Substitutions in an antibody Fv against a Burkholderiaceae nucleotidyltransferase domain-containing protein

Target (residues written without a prefix): MLKTFGFSEILHDALTPLASEIRLAFVYGSVAQNRDHAGSDVDLMIISDTLTYGQIMAALQPAEQALARPIQVTHYTIKEFLERKQQKHHFIAEVLHHPKLMIIGTEDDIDHTR

Starting Fv (heavy chain H: and light chain L:, each numbered sequentially): VH: EVKLVESGGDLVKPGGSLKLSCAASGFIFSYKYMSWVRQTPDKRLEWVATIDQDGDEKYYPDSVKGRFTISRDNAKNTLYLQMSSLKSEDTAMYYCARLKSHYNPSFLYWGQGTTVTVSS VL: DIELTQSPSSLTVTAGEKVTMSCKSSQSLFDPDLDLNSLTWYQQKPGQPPKLLIYWASYRASGVPDRFTGSGSGRDFTLTISSVQAEDLAVYYCQNHRNYIITFGAGTKLELK

Computed backbone of the complex, before any changes:
Amino acid sequence: MLKTFGFSEILHDALTPLASEIRLAFVYGSVAQNRDHAGSDVDLMIISDTLTYGQIMAALQPAEQALARPIQVTHYTIKEFLERKQQKHHFIAEVLHHPKLMIIGTEDDIDHTR
Amino acid sequence: EVKLVESGGDLVKPGGSLKLSCAASGFIFSYKYMSWVRQTPDKRLEWVATIDQDGDEKYYPDSVKGRFTISRDNAKNTLYLQMSSLKSEDTAMYYCARLKSHYNPSFLYWGQGTTVTVSS
Amino acid sequence: DIELTQSPSSLTVTAGEKVTMSCKSSQSLFDPDLDLNSLTWYQQKPGQPPKLLIYWASYRASGVPDRFTGSGSGRDFTLTISSVQAEDLAVYYCQNHRNYIITFGAGTKLELK
């Protein structure tokens, strides 16, 4: 609980300089499902039409060092995300079925993304 | 703690077949791309195969294409490598490895390896 | 396939010295779609599997000491150890993954006096 709280703050702070270019950012995987242990990687989904993967990784480097855990970024444009969601792509369907920790945006935004 | 434990390495004759297994724990296996990487006796590293989360896409270098098949059983958290038509140059330590991401096929976690020796 | 040439093949240095080693690619490893160089460095200590040190040419993996620095772009990449420690005895490999074709350099062996 305290770990998860401080964790979300570190990620949010790292992404703040990019926030206006991020439609959605949320943690999924073992951390979001409360199945993690020390050393578990952090799975992070970022939806943005304007950011490159390199810009995202540069912003997250301090957070990866501060957390002492690998951060695994999945980046989609809005179109790519919607296509995979509508097609019920197996990976996306699993991610959306399980708990998520929203960093930027809300769960309602996932359902109403255009 | 992430653990990758390989098994199934053995001594086989040229032309033979062998199936390697890798038991994975400490992460959500079905979310991750997985690979096999081998290290030959001269200490060179060679990528062998990569498989996506669902087993829909599989990638191989030309040196093993058509002879090796990577597969996974997500219900058992197990990665496999089916090897056939084995050659002496396939002699190596075989590592199970987990990629950092599909954008970055760097190998973030490695097992301890299992040894395959192909000899007459 | 992209060939990686590492130099030198081996180094012998005294603890505390700065070490620089090179990885040169036959083709550019810059991916303009990702805005990153597809070059990774590994450390392999005797009797152990390789360990990820540096990814995307310059980003230290979690838990890697600050003395390790990756630099370079395009075709020419460098791994620097600012003050070599006894535990840095290892073989260092570079890896490319441009276009998802994975190849490795032959390694640079670091030995201490």

Binding was never measured; every structure and effect here is a computed prediction.

1. Q: Should I expect H:p.Tyr31Pro to leave binding intact, or change it? A: Change it, much for the worse, in the prediction. In CDR-H1, H:Tyr31 rests against Tyr28, Gly29, Phe91, Glu94 and Val95. Proline has no reliable placement; it probably cannot cover this largely nonpolar patch and may distort the loop.

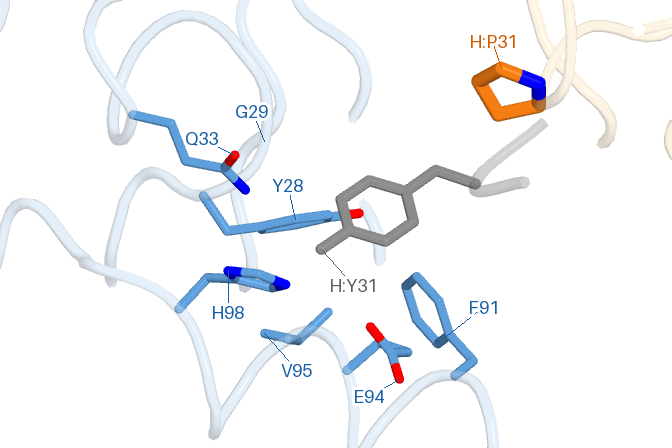
H:p.Tyr31Pro near Tyr28, Phe91 and Val95, with the old side chain gray, the new one orange and target residues blue. Dashes in these pictures mark polar contacts in a single prediction; the text follows the consensus of the predictions, so the two can differ.

2. Q: What does L:p.Tyr59Ala/L:p.Arg60Tyr do to the predicted strength of the complex? A: Weakens it. In CDR-L2, L:Tyr59 lies on Met57 and Gln61, and L:Arg60 makes a backbone hydrogen bond to Gln65. The variant's pose is uncertain. Losing the ring against this helix may matter, but neither substitution is tested alone.

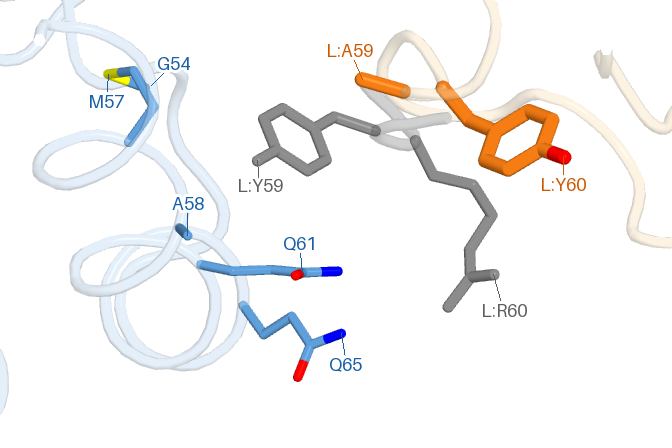
L:p.Tyr59Ala/L:p.Arg60Tyr beside Met57, Gln61 and Gln65.

3. Q: How does H:p.Asp54Thr/L:p.Tyr59His/L:p.Ser62Asp change predicted affinity? A: Probably lowers it. H:Asp54 in CDR-H2 touches His90, and L:Ser62 in CDR-L2 hydrogen-bonds to the Ala68 and Arg69 backbone. Histidine offers Met57 a more polar ring, but without a dependable pose the cause stays open.

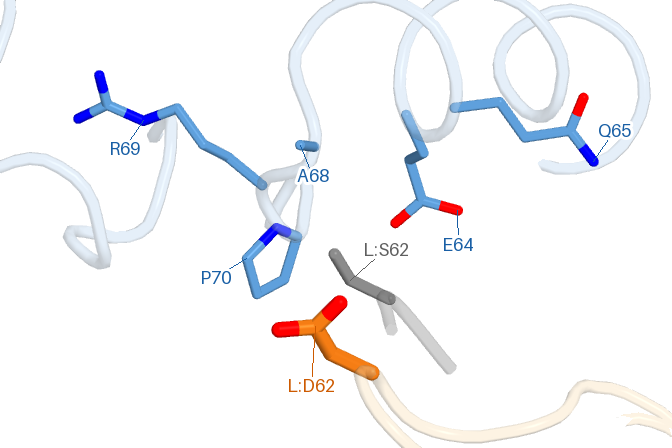
L:p.Ser62Asp beside Ala68, Arg69 and Pro70.

4. Q: What is the expected binding outcome of H:p.Gln53Glu/H:p.Lys100Tyr? A: Probably unchanged binding. H:Glu53 touches Phe91 as glutamine did. In CDR-H3, H:Lys100 pairs with Glu64 and bonds to the Ile71 backbone; tyrosine instead hydrogen-bonds to Glu64 and leans on Pro70 and Gln72, perhaps an even trade. The starting design stays.

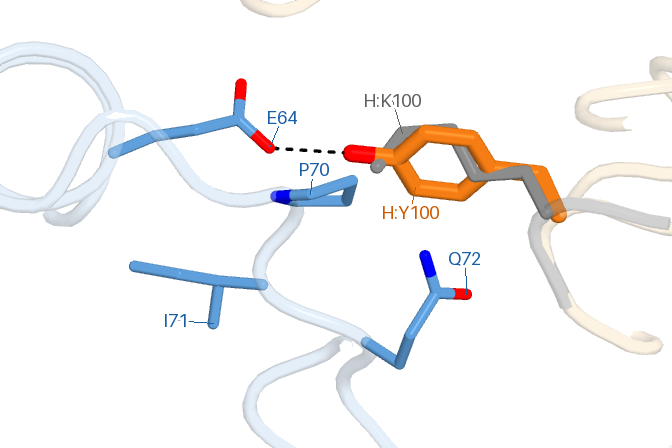
H:p.Lys100Tyr among Glu64, Pro70 and Gln72.

5. Q: Should I expect H:p.Lys32Tyr/L:p.Tyr59Phe to preserve binding, or change it? A: Change it, for the better, as modelled. In CDR-H1, salt bridges to Asp41 and Asp43 give way to a tyrosine hydrogen bond to Asp43. L:Phe59 adds Ala58 to its contacts with Met57 and Gln61, plausibly suiting that nonpolar helix face. Either could be responsible, and both enter the best design so far.

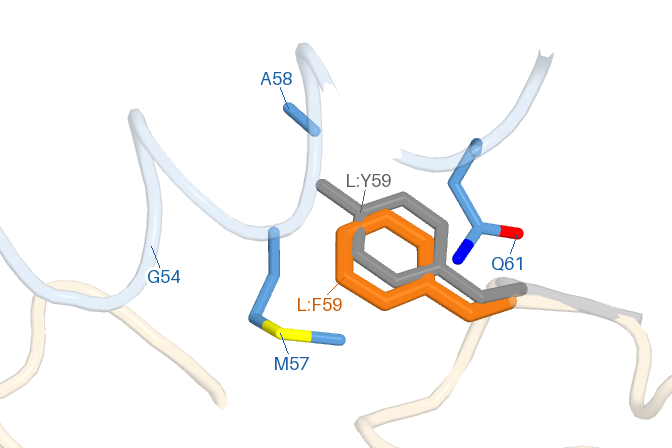
L:p.Tyr59Phe against Met57, Ala58 and Gln61.

6. Q: What does H:p.Leu108Pro/L:p.Leu36Ile do to the modelled complex? A: Weakens it greatly. H:Leu108 in CDR-H3 meets Pro70, and L:Leu36 in CDR-L1 meets Tyr53 and Gly54. No trustworthy pose emerges. Proline's rigidity or isoleucine's branching near the backbone could spoil these fits.

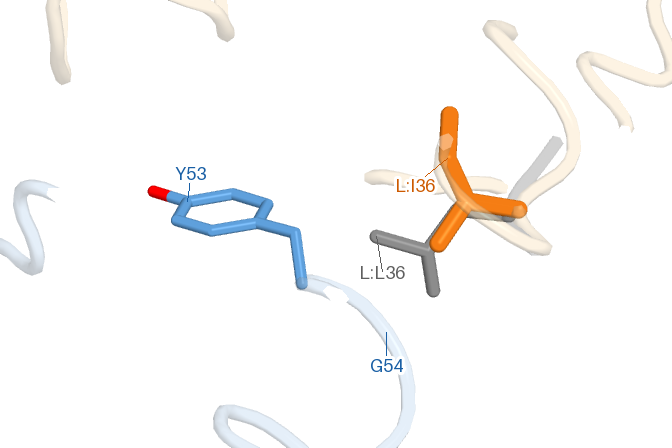
L:p.Leu36Ile beside Tyr53 and Gly54.

7. Q: How does H:p.Asp54Glu/L:p.Leu36Ile/L:p.Ser62Arg change computed affinity? A: Probably lowers it sharply. H:Glu54 still touches His90, but L:Ile36 leaves Tyr53 and only grazes Gly54. L:Arg62 lies along Ala68, Arg69 and Pro70 without serine's hydrogen bonds. Both steps containing L:Ile36 fare badly, which casts suspicion on it without isolating it.

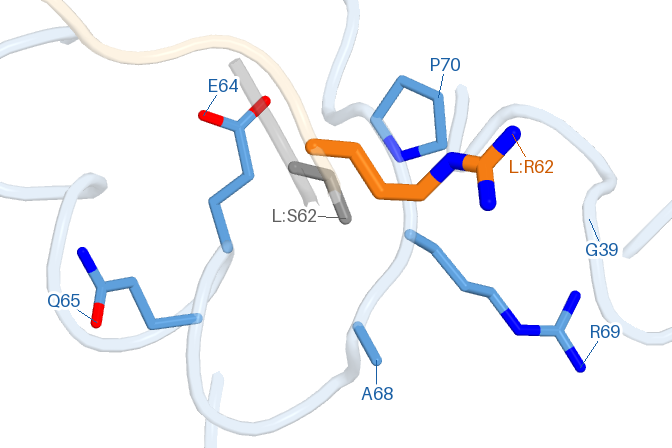
L:p.Ser62Arg beside Ala68, Arg69 and Pro70.

8. Q: What is the expected binding outcome of H:p.Tyr31Ser? A: Probably diminished binding. Serine makes no lasting contact where the ring covered Tyr28, Gly29 and Phe91, and H:Ile28 and H:Asp54 lose contacts too. Together with the proline result, this suggests the patch needs a large side chain.

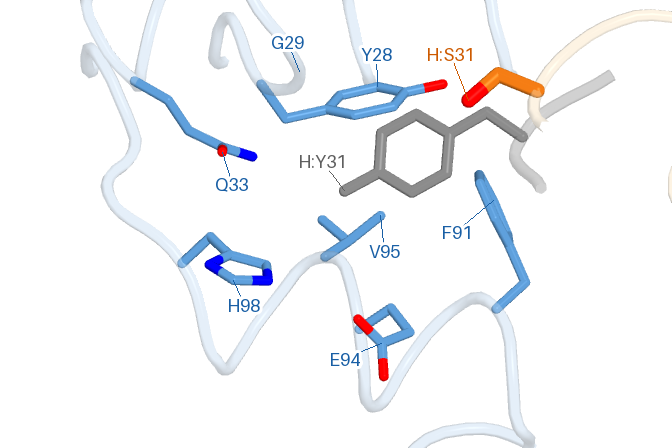
H:p.Tyr31Ser near Tyr28, Gly29 and Phe91.

9. Q: Should I expect H:p.Ile28Met/H:p.Tyr103Ala/H:p.Tyr109Asn to leave binding intact? A: No, it is predicted to worsen. In CDR-H1, H:Met28 keeps Ser30 but loses Gly29. In CDR-H3, H:Ala103 retains Tyr53 but gives up Thr74 and His75, including a hydrogen bond, and H:Asn109 drops the bond to the Gly39 backbone. The shorter replacements for tyrosine probably lack reach, though the losses cannot be separated.

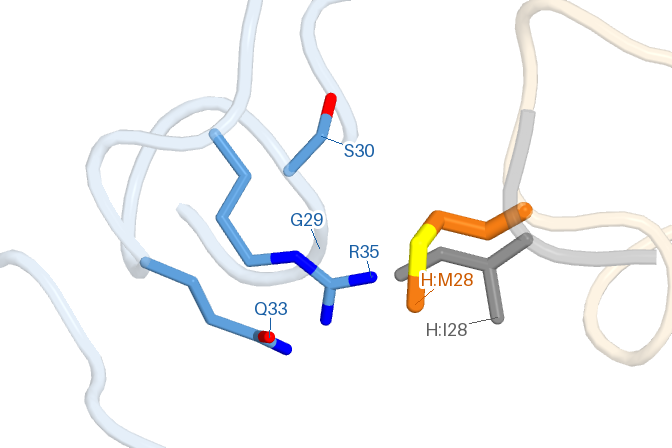
H:p.Ile28Met beside Gly29 and Ser30.

10. Q: What does H:p.Tyr32Ser/L:p.Asp35Tyr/L:p.Trp56Phe do to the predicted strength of the complex? A: Weakens it severely. H:Ser32 loses the hydrogen bond to Asp43, presumably being too short, and L:Tyr35 in CDR-L1 loses aspartate's contact with Thr52. L:Phe56 in CDR-L2 still meets Tyr53. Contacts with His37 and Thr74 also go, so the damage may be shared.

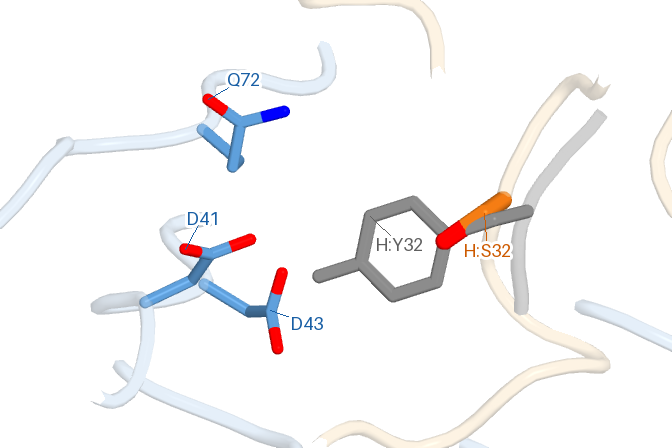
H:p.Tyr32Ser near Asp41, Asp43 and Gln72.

11. Q: How does H:p.Gln53Phe change predicted affinity? A: Probably raises it. In the best design so far, this CDR-H2 glutamine only brushes Phe91. Phenylalanine settles against it, and L:Asp35 gains a hydrogen bond to Thr52. Aromatic packing is the likely benefit, and the substitution is kept.

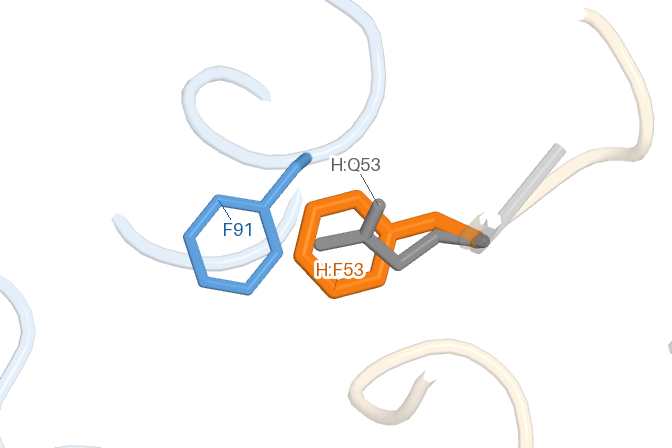
H:p.Gln53Phe beside Phe91.

12. Q: What is the expected binding outcome of H:p.Lys100Arg/H:p.Leu108Val? A: Probably diminished binding. Arginine preserves the Glu64 salt bridge and a hydrogen bond to Gln72, while the backbone bond shifts from Gln72 to Ile71. The shorter H:Val108 leaves Pro70 and scarcely reaches Gln72. That lost packing is a plausible cause, though arginine may contribute.

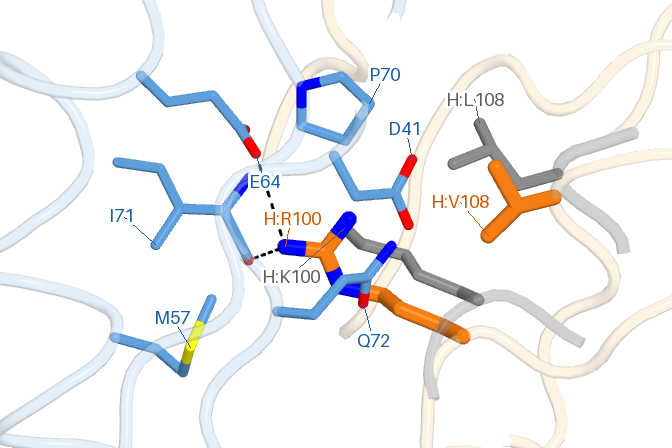
H:p.Lys100Arg/H:p.Leu108Val near Glu64, Pro70 and Gln72.

13. Q: Should I expect H:p.Leu99Asn/H:p.Pro105Trp/L:p.Ser38Thr to preserve binding, or change it? A: Change it, for the better, by prediction. None of these CDR-H3 and CDR-L1 positions steadily touches the target, before or after. Elsewhere, H:Tyr32 gains contact with Asp41 and H:His102 bonds to Thr74, while H:Tyr103 loses some packing on His75. The effect may be indirect, through loop shape. All three are carried forward.

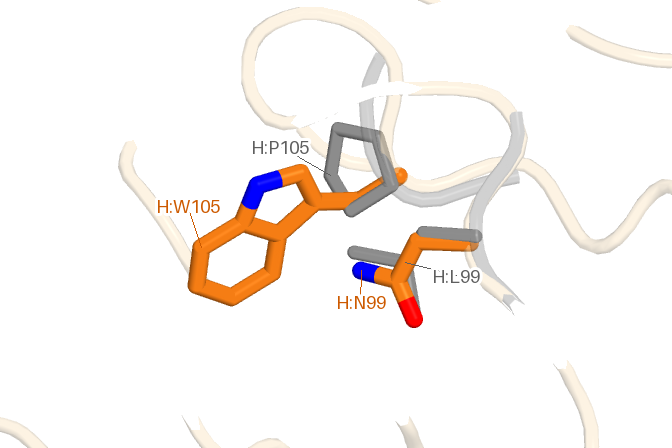
H:p.Leu99Asn/H:p.Pro105Trp, with no target residue close enough to draw.

14. Q: What does H:p.Lys100Trp do to the modelled complex? A: Weakens it greatly. Tryptophan keeps the hydrogen bonds to Gln72 and adds packing on Pro70 and Gln72, yet the contacts just gained with Asp41 and Thr74 vanish. Tyrosine was tolerated in an earlier design, so the larger double ring, more than the lost charge, may be at fault.

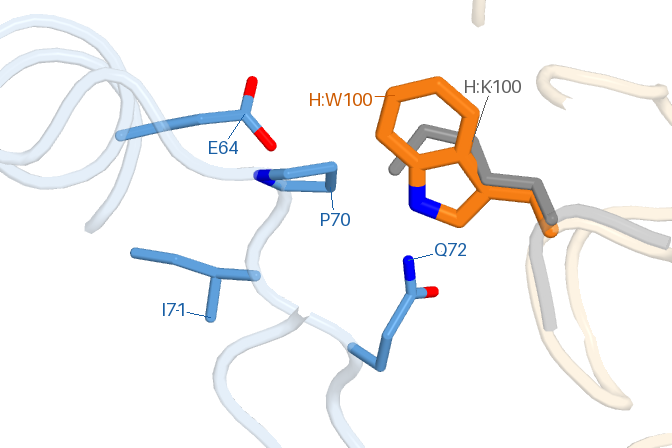
H:p.Lys100Trp beside Pro70, Ile71 and Gln72.

15. Q: How does H:p.Phe53Gln/L:p.Asn37Asp/L:p.Phe59Tyr change computed affinity? A: Probably lowers it. H:Gln53 still meets Phe91, L:Tyr59 adds a hydrogen bond to the Ala58 backbone, and CDR-L1 position 37 stays clear of the target. These contacts do not explain the decline, but H:Tyr32 leaves Asp41, H:His102 loses its Thr74 bond, and step 11 already favored H:Phe53.

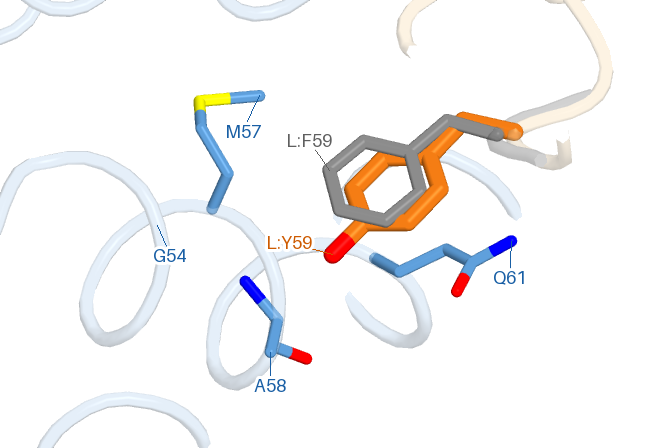
L:p.Phe59Tyr against Met57, Ala58 and Gln61.

16. Q: What is the expected binding outcome of H:p.Ile28Leu/H:p.Ser101Pro? A: Probably much diminished binding. H:Leu28 keeps Gly29 and Ser30, while H:Pro101 loses serine's faint contact with Tyr53 and Gln72. Neighboring H:Lys100 abandons Gln72 for Tyr28 and Asp43, suggesting that proline reshapes CDR-H3.

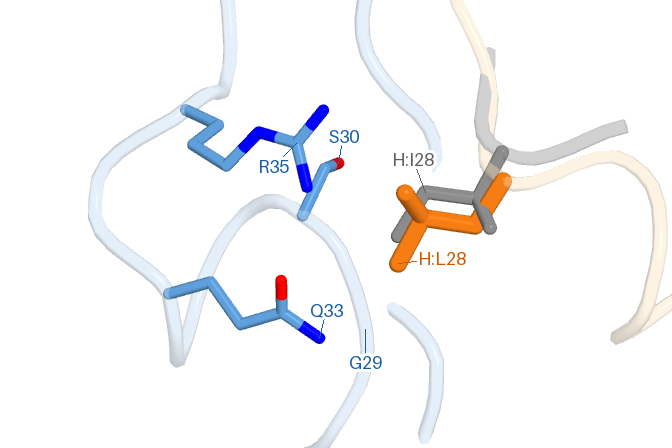
H:p.Ile28Leu beside Gly29 and Ser30.

17. Q: Should I expect H:p.Phe53Pro/H:p.Ser101Gln/L:p.Arg60Tyr to leave binding intact? A: No, it is predicted to become far weaker. H:Gln101 gains hydrogen bonds to Tyr53 and the Val73 backbone, and L:Tyr60 adds a backbone bond to Gln61. However, H:Pro53 loses Phe91, and other residues lose contacts with Asp41, Thr74 and Gln61. The new bonds apparently do not compensate.

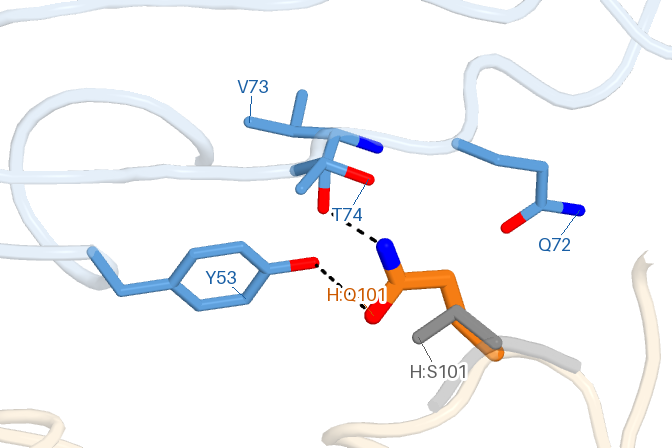
H:p.Ser101Gln among Tyr53, Gln72 and Val73.

The best design overall comes from step 13 and carries H:p.Lys32Tyr/H:p.Gln53Phe/H:p.Leu99Asn/H:p.Pro105Trp/L:p.Ser38Thr/L:p.Tyr59Phe. Its interface is confidently modelled, and its predicted binding is far better than the starting design's.

Final Fv: VH: EVKLVESGGDLVKPGGSLKLSCAASGFIFSYYYMSWVRQTPDKRLEWVATIDFDGDEKYYPDSVKGRFTISRDNAKNTLYLQMSSLKSEDTAMYYCARNKSHYNWSFLYWGQGTTVTVSS VL: DIELTQSPSSLTVTAGEKVTMSCKSSQSLFDPDLDLNTLTWYQQKPGQPPKLLIYWASFRASGVPDRFTGSGSGRDFTLTISSVQAEDLAVYYCQNHRNYIITFGAGTKLELK

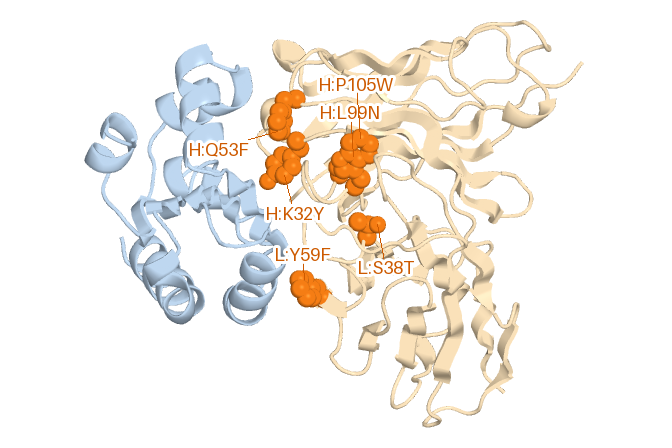
The final complex, with the target pale blue, the binder pale orange and side chains that differ from the start as orange spheres.

For this target, the predictions favor aromatic rings around Phe91, with H:Tyr31 and H:Phe53 each supported by a single substitution. Evidence from combined substitutions favors H:Tyr32 reaching Asp41 and Asp43, L:Phe59 on Met57 and Ala58, H:Tyr103 on Tyr53 and Thr74, and leucines at H:108 against Pro70 and L:36 against Tyr53 and Gly54. Polar anchors accompany these, notably H:Lys100 at Gln72 and the small L:Ser62 at the Ala68 and Arg69 backbone. H:Asn99, H:Trp105 and L:Thr38 appear to help indirectly as a group.

The predictions disfavor shrinking the contacting tyrosines, placing tryptophan at H:100, and introducing proline at H:31 or, less certainly, H:53, H:101 and H:108. An added contact appears to be of little use when it comes at the expense of established ones.